The nanobody covered a patch of a hotdog fold thioesterase from Natronoglycomyces albus, formed by a short N-terminal helix, neighboring strands, a second helix with its following loop, and the C-terminal tail. All structures and binding effects here are computed estimates that experiments would have to confirm.

Target sequence: MSAGALGKWMGIDAIRADSTGSEARMPVEGNTQPYGLLHGGATAALCETVGSVSAMLHAGPGKIAVGVDLNITHHRPVMDGYIVAKATAAHLGRTSAVYEIVVTTEEEGKRVATARLSCTIMPDPTA

Starting nanobody: QVQLVESGGGPVEAGGSLRLSCAASGRDIDLYILAWFRQAPGKEREFLSVLILKSGRASIADSVKGRFTMSRDPAKITVYLQMNGLKPEDTAVYYCAAGSIFFYPREPTEEDVDDWGQGTQVTVSS

Here is the predicted structure of the unmutated complex.
């Protein structure tokens, strides 16, 4: 599956990527529902993306991280500009990783969404 | 933006080996995945391998698995493609490519690439 094409279409820009957390931004433009508000599914995809990169870096070579649960609560509608998602590790274990993600507007820092991504870590079946 | 400079190409006899190098530079280089592609005359660019610069994690296309290996300099910002058992059909221009750490699948396509190198010619004779 070409996950890269979807991410480029959504306009996701990387800011930071580490096993302890990652950060990225995404424009509202191009990611709206029919009435011009940022689509909640796009926000969720951004959250999954930033959490999954950190989980993959935590797992390291020879292992993979597989998402188990994404929980997201949407707080604020957004009509323009960029949103920023910041993932921070809540738990970094040998077989699991959990990240908390906060989404804010870039310009004013208003909270848009709160999410949590839980991953399981397992040996890479293609190794 | 990342600047990529390939080297190490040239003529080689069938069965021989070459090691290609790609020197990467630019801001926030840690946020990039580096890949090797090749383009034979009259064909589209073909994915060969990808490496996550930050972790050293790599994968290689099935078509060259067992013959080609991708690696990085432990000091970072240089990646290598080791090519063994070369065949005339490996004749191509080899490109280093860079894309976002967030979107690179196991087998990136041209559309996933943000920056390309100029390419280095590999010519395998019988």
């Amino acid at each position: 599956m070409s996950a890269g094409a979807l991410g480029k279409w959504m306009g996701i820009d990387a800011i930071r990527a580490d096993s302890t957390g990652s950060e990225a931004r995404m424009p509202v433009e191009g990611n709206t529902q029919p009435y011009g508000l940022l689509h909640g599914g796009a926000t969720a995809a951004l959250c999954e993306t930033v959490g999954s990169v950190s989980a993959m870096l935590h797992a390291g070579p020879g292992k993979i991280a597989v998402g188990v649960d994404l929980n997201i609560t949407h707080h604020r509608p957004v009509m323009d500009g960029y949103i920023v998602a910041k993932a921070t590790a809540a738990h970094l274990g040998r077989t699991s990783a959990v990240y908390e993600i906060v989404v804010t507007t870039e310009e004013e820092g208003k909270r848009v969404a709160t999410a949590r991504l839980s991953c399981t870590i397992m040996p890479d079946p293609t190794a | 933006q990342v600047q990529l400079v390939e080297s190490g190409g040239g003529p080689v006899e069938a069965g021989g080996s070459l090691r290609l190098s790609c020197a990467a530079s630019g801001r926030d280089i840690d946020l990039y995945i580096l890949a090797w592609f090749r383009q034979a005359p009259g064909k589209e660019r073909e994915f060969l391998s990808v490496l996550i610069l930050k972790s050293g994690r790599a994968s290689i296309a099935d078509s060259v698995k067992g013959r080609f290996t991708m690696s990085r300099d432990p000091a970072k910002i240089t990646v290598y493609l080791q090519m063994n058992g070369l065949k005339p059909e490996d004749t191509a221009v080899y490109y280093c490519a860079a894309g976002s750490i967030f979107f690179y699948p196991r087998e990136p396509t041209e559309e996933d690439v943000d920056d390309w190198g100029q390419g280095t010619q590999v010519t395998v004779s019988s």

Residues are numbered sequentially along each chain, not by an antibody scheme. Every replacement was made in the binder, and each variant was compared with the parent, the best design up to that point.

## Variant 1: P105Y

P105Y, in CDR3, left predicted binding about the same. The proline had only grazed target G4, whereas the tyrosine packed against A3 and G4. Binder R106 lost its salt bridge to target D124, which may have offset the added packing. The starting design remained the parent.

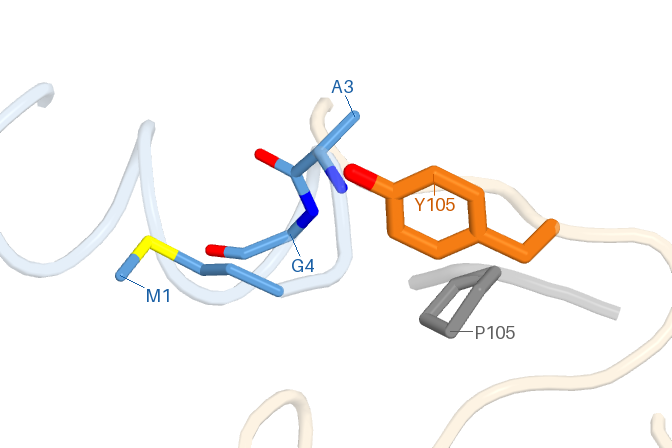
P105Y beside target M1, A3 and G4, with the old side chain gray, the new one orange and target residues blue. Dashes in these pictures mark polar contacts in a single prediction; a bond that most other predictions lack is treated as absent in the text.

## Variant 2: E111D

Shortening a CDR3 acid with E111D was neutral by the score, and it was not kept. Both residues hydrogen-bonded to target K8 through their own backbone, an interaction that should depend little on side-chain length.

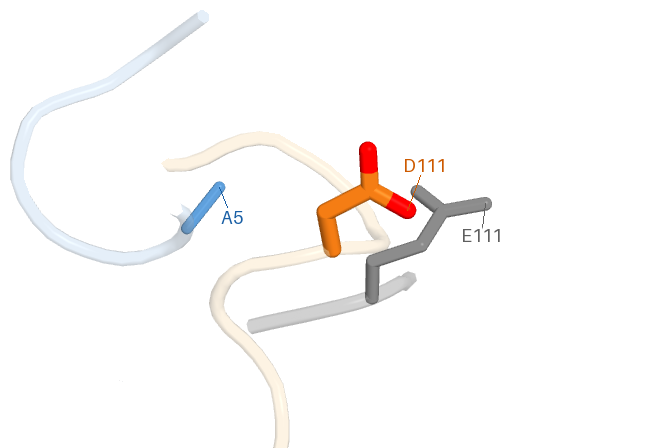
E111D shown with target A5.

## Variant 3: L31V

L31V, in CDR1, was predicted to diminish binding and was dropped. Leucine had lain across the target strand from A14 to A17, but valine reached only A14 and R16. Other contacts shifted in both directions, with binder K54 trading packing on target A17 for L57. The shorter side chain probably covered the strand less well.

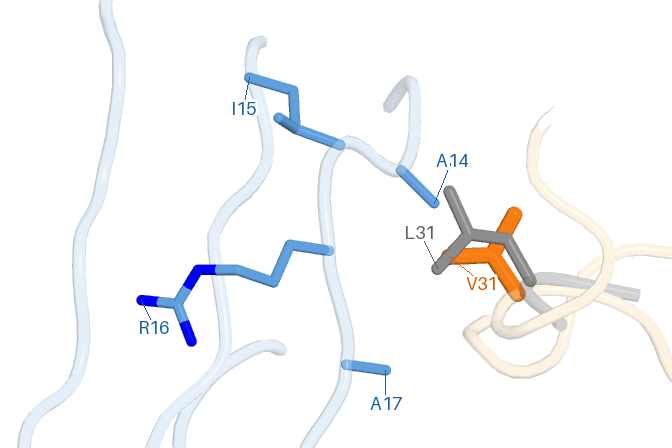
L31V with target A14, I15, R16 and A17.

## Variant 4: S55D

The CDR2 replacement S55D was favored by the calculation and gave the new parent. Serine had lightly touched target L57 and P61, and aspartate added only a glancing contact with G60.

More changed nearby. Binder K54 packed on target L57, while binder R57 gained packing on G60 and a hydrogen bond to the M56 backbone, giving up its salt bridge with D124. Binder D112 lost its bond to the target A5 backbone. The benefit may have been indirect, through the seating of CDR2.

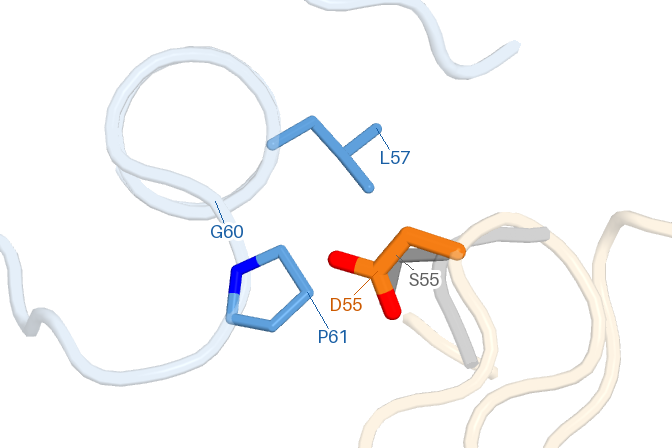
S55D with target L57, G60 and P61.

## Variant 5: F103Y

F103Y, in CDR3, made no clear difference to predicted binding and was not retained. Both rings packed on target G4, G7 and K8, but tyrosine hydrogen-bonded to the I12 backbone where phenylalanine had packed on that residue. Binder R106 also lost its packing on target T126. The site appeared to accept either ring.

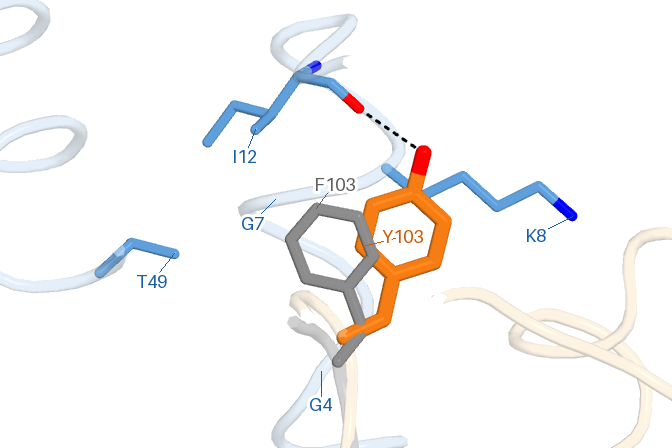
F103Y with target G4, G7, K8, I12 and T49.

## Variant 6: D112A

With D112A, in CDR3, the score was about level and the parent stood. A hydrogen bond from the aspartate to target S2 gave way to alanine packing on G4. Such a bond, probably exposed to competing water, may have been worth little.

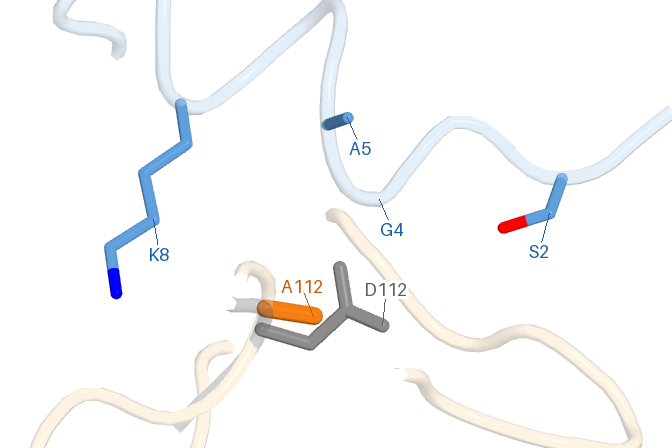
D112A with target S2, G4, A5 and K8.

## Variant 7: R57G

R57G, in CDR2, was computed to be roughly neutral and was not adopted. The arginine had hydrogen-bonded to the backbone of target M56, G60 and K63 and packed on M56, G60 and P61, while glycine merely brushed P61. New contacts may have compensated: binder D55 packed on P61, and framework K65 bonded to the target T126 backbone.

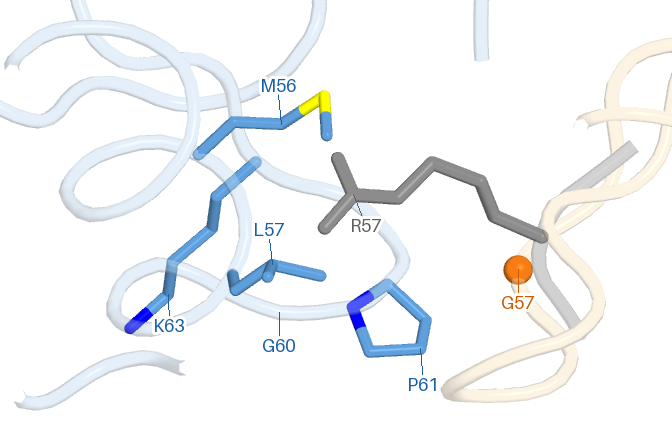
R57G with target M56, L57, G60, P61 and K63.

## Variant 8: D112E

The calculation neither favored nor disfavored D112E, so the parent was unchanged. The longer acid exchanged the hydrogen bond to target S2 for one to the G4 backbone, and also packed on G4. As with alanine, one contact at the start of the helix seemed as good as another.

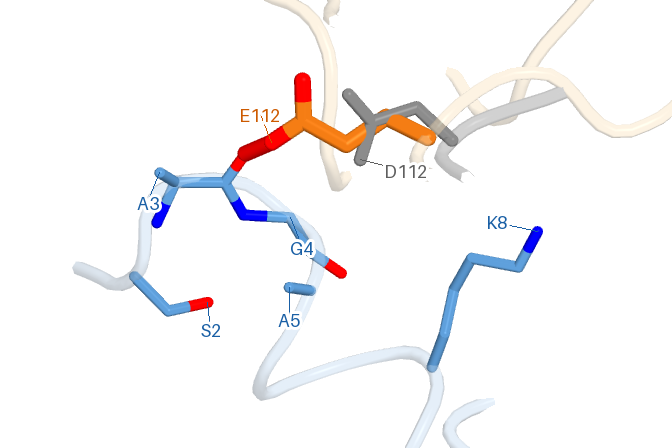
D112E with target S2, A3, G4, A5 and K8.

## Variant 9: I101S

I101S, in CDR3, was predicted to bind far worse and was discarded. Isoleucine had packed against target A17, M56 and L57, a nonpolar patch between strand and helix. The variant could not be docked with confidence, so its contacts are unknown. A small polar serine presumably left this patch without the hydrophobic partner it needed.

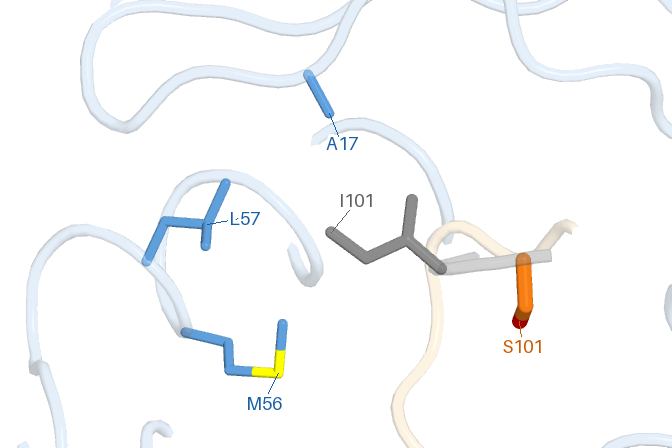
I101S, laid onto the parent's pose, with target A17, M56 and L57.

## Variant 10: S100G

Next door, S100G was inferior by the score and was set aside. Serine had just touched target A14, and glycine made no consistent contact. So small a loss hardly explains the result, but glycine may have loosened the backbone that presents binder I101 and F102.

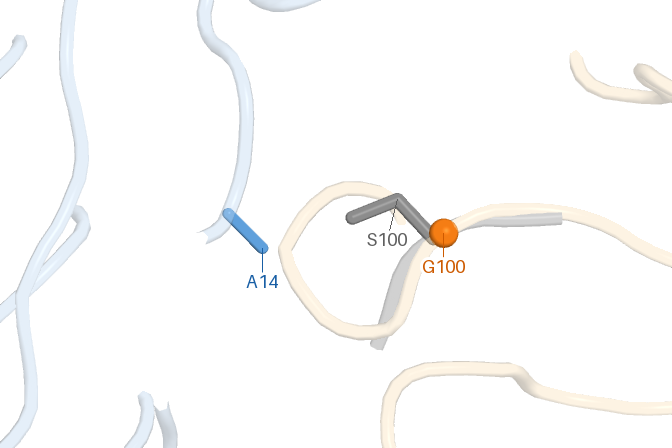
S100G with target A14.

## Variant 11: T109Q

Predicted binding was essentially unchanged by T109Q, in CDR3, and threonine was retained. It had packed on target S2, which glutamine only skimmed. This contact near the chain end apparently contributed little.

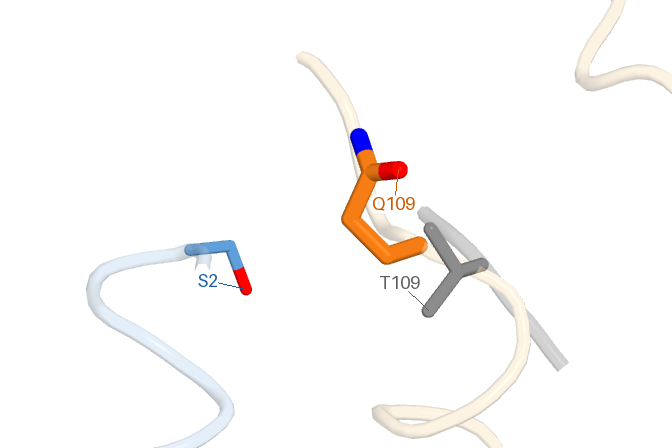
T109Q with target S2.

## Variant 12: D55L + Y104S

D55L + Y104S, spanning CDR2 and CDR3, was computed to be unfavorable and was not carried forward. Leucine packed on target L57 and G60, which aspartate had only grazed. Y104 had packed on target M56, whereas serine hydrogen-bonded to S2 instead.

Binder P105 moved onto M56 and binder D112 bonded to the target A5 backbone, but binder R57 lost its packing on M56 and its bonds to the M56 and G60 backbone. Losing aromatic cover over the methionine is a plausible cause, although neither replacement was tested alone.

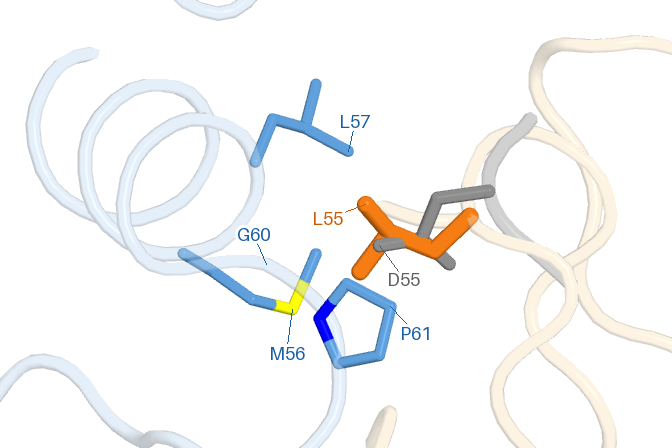
D55L with target M56, L57, G60 and P61.

## Variant 13: D112Y + D114Y

The CDR3 pair D112Y + D114Y scored on a par with the parent, which stayed in place. Y112 kept the hydrogen bond to target S2, added one to the G4 backbone and packed on G4 and A5. Y114 packed on target K8 in place of the aspartate's salt bridge. Gains and losses may have canceled, or both positions may simply be tolerant.

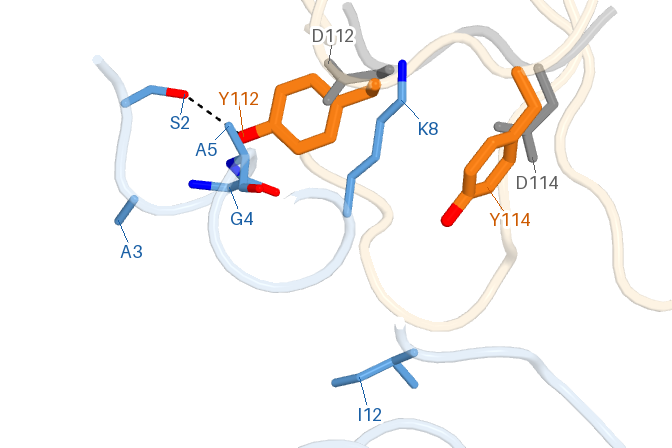
D112Y + D114Y with target S2, A3, G4, A5, K8 and I12.

## Variant 14: P105S

P105S was predicted to boost binding and joined S55D in the parent. Neither proline nor serine held a steady contact with the target, and the only gain was binder D55 packing on target P61. Serine may have let CDR3 settle more comfortably. Tyrosine had been neutral here in the starting design, so removing proline is not a sufficient explanation.

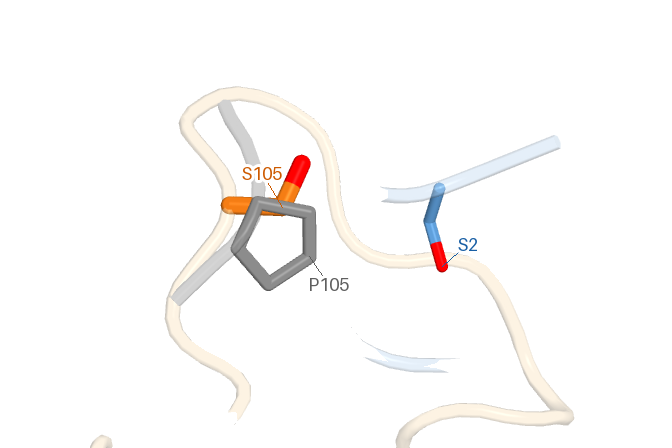
P105S with target S2.

## Variant 15: P108F + D112A

P108F + D112A, both in CDR3, was superior by the score and became the parent. Position 108 had no lasting target contact with either residue. Alanine gave up the hydrogen bond to target S2 and lightly touched G4, A5 and K8. Binder I101 lost its packing on target M56, and binder E111 its backbone bond to K8.

These contacts do not account for the gain. D112A had been neutral in an earlier parent, which hints at an effect of P108F or the combination on loop shape, but P108F was never isolated.

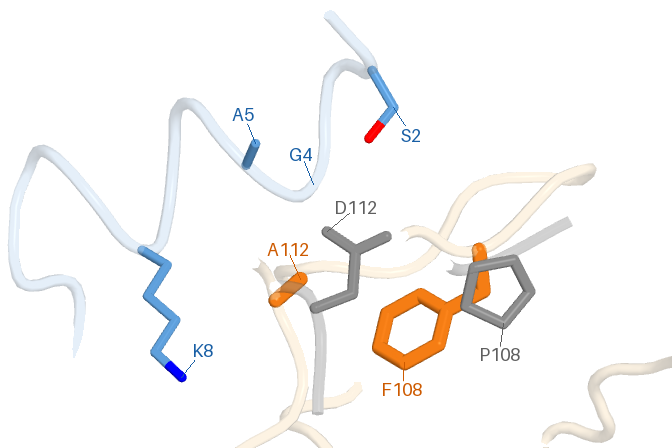
P108F + D112A with target S2, G4, A5 and K8.

## The final design

The best design carried S55D + P105S + P108F + D112A. It was predicted to bind far better than the starting nanobody, with a confidently modelled interface.

Final nanobody: QVQLVESGGGPVEAGGSLRLSCAASGRDIDLYILAWFRQAPGKEREFLSVLILKDGRASIADSVKGRFTMSRDPAKITVYLQMNGLKPEDTAVYYCAAGSIFFYSREFTEEAVDDWGQGTQVTVSS

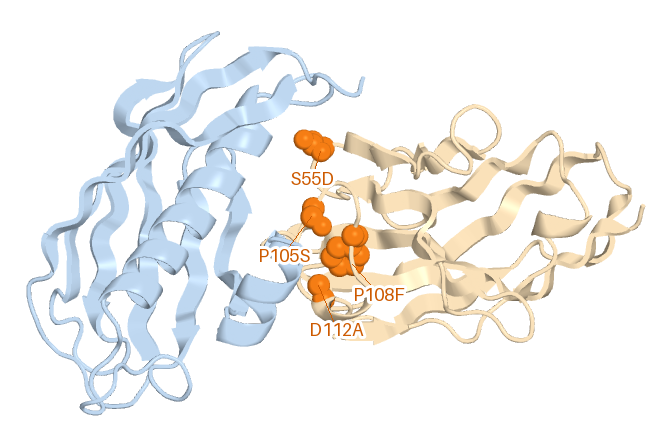
The final complex, with the target pale blue, the binder pale orange and side chains that differ from the start as orange spheres.

## What this target wants from a binder

The predictions favor a hydrophobic center: isoleucine at binder 101 against target A17, V53 and L57, and leucine at 31 across the A14 to A17 strand. Either phenylalanine or tyrosine suited 103, against the N-terminal helix. Binder F102 packed between the strands and target T49, V50 and V53, but was never varied. Y104 covered target M56 and was changed only in a pair.

Around this center, the final model had salt bridges from binder K54, R106 and D114 to target D18, D124 and K8, respectively, though their individual worth was not established. Binder positions 57, 109, 111 and 112 tolerated the replacements tried.

The calculations favor aspartate at binder 55, serine at 105 and the pairing of F108 with A112, none of which made extensive target contact. They argue against serine at 101, valine at 31, glycine at 100 and D55L + Y104S. Adding contacts at the target's N-terminal end brought no clear predicted gain.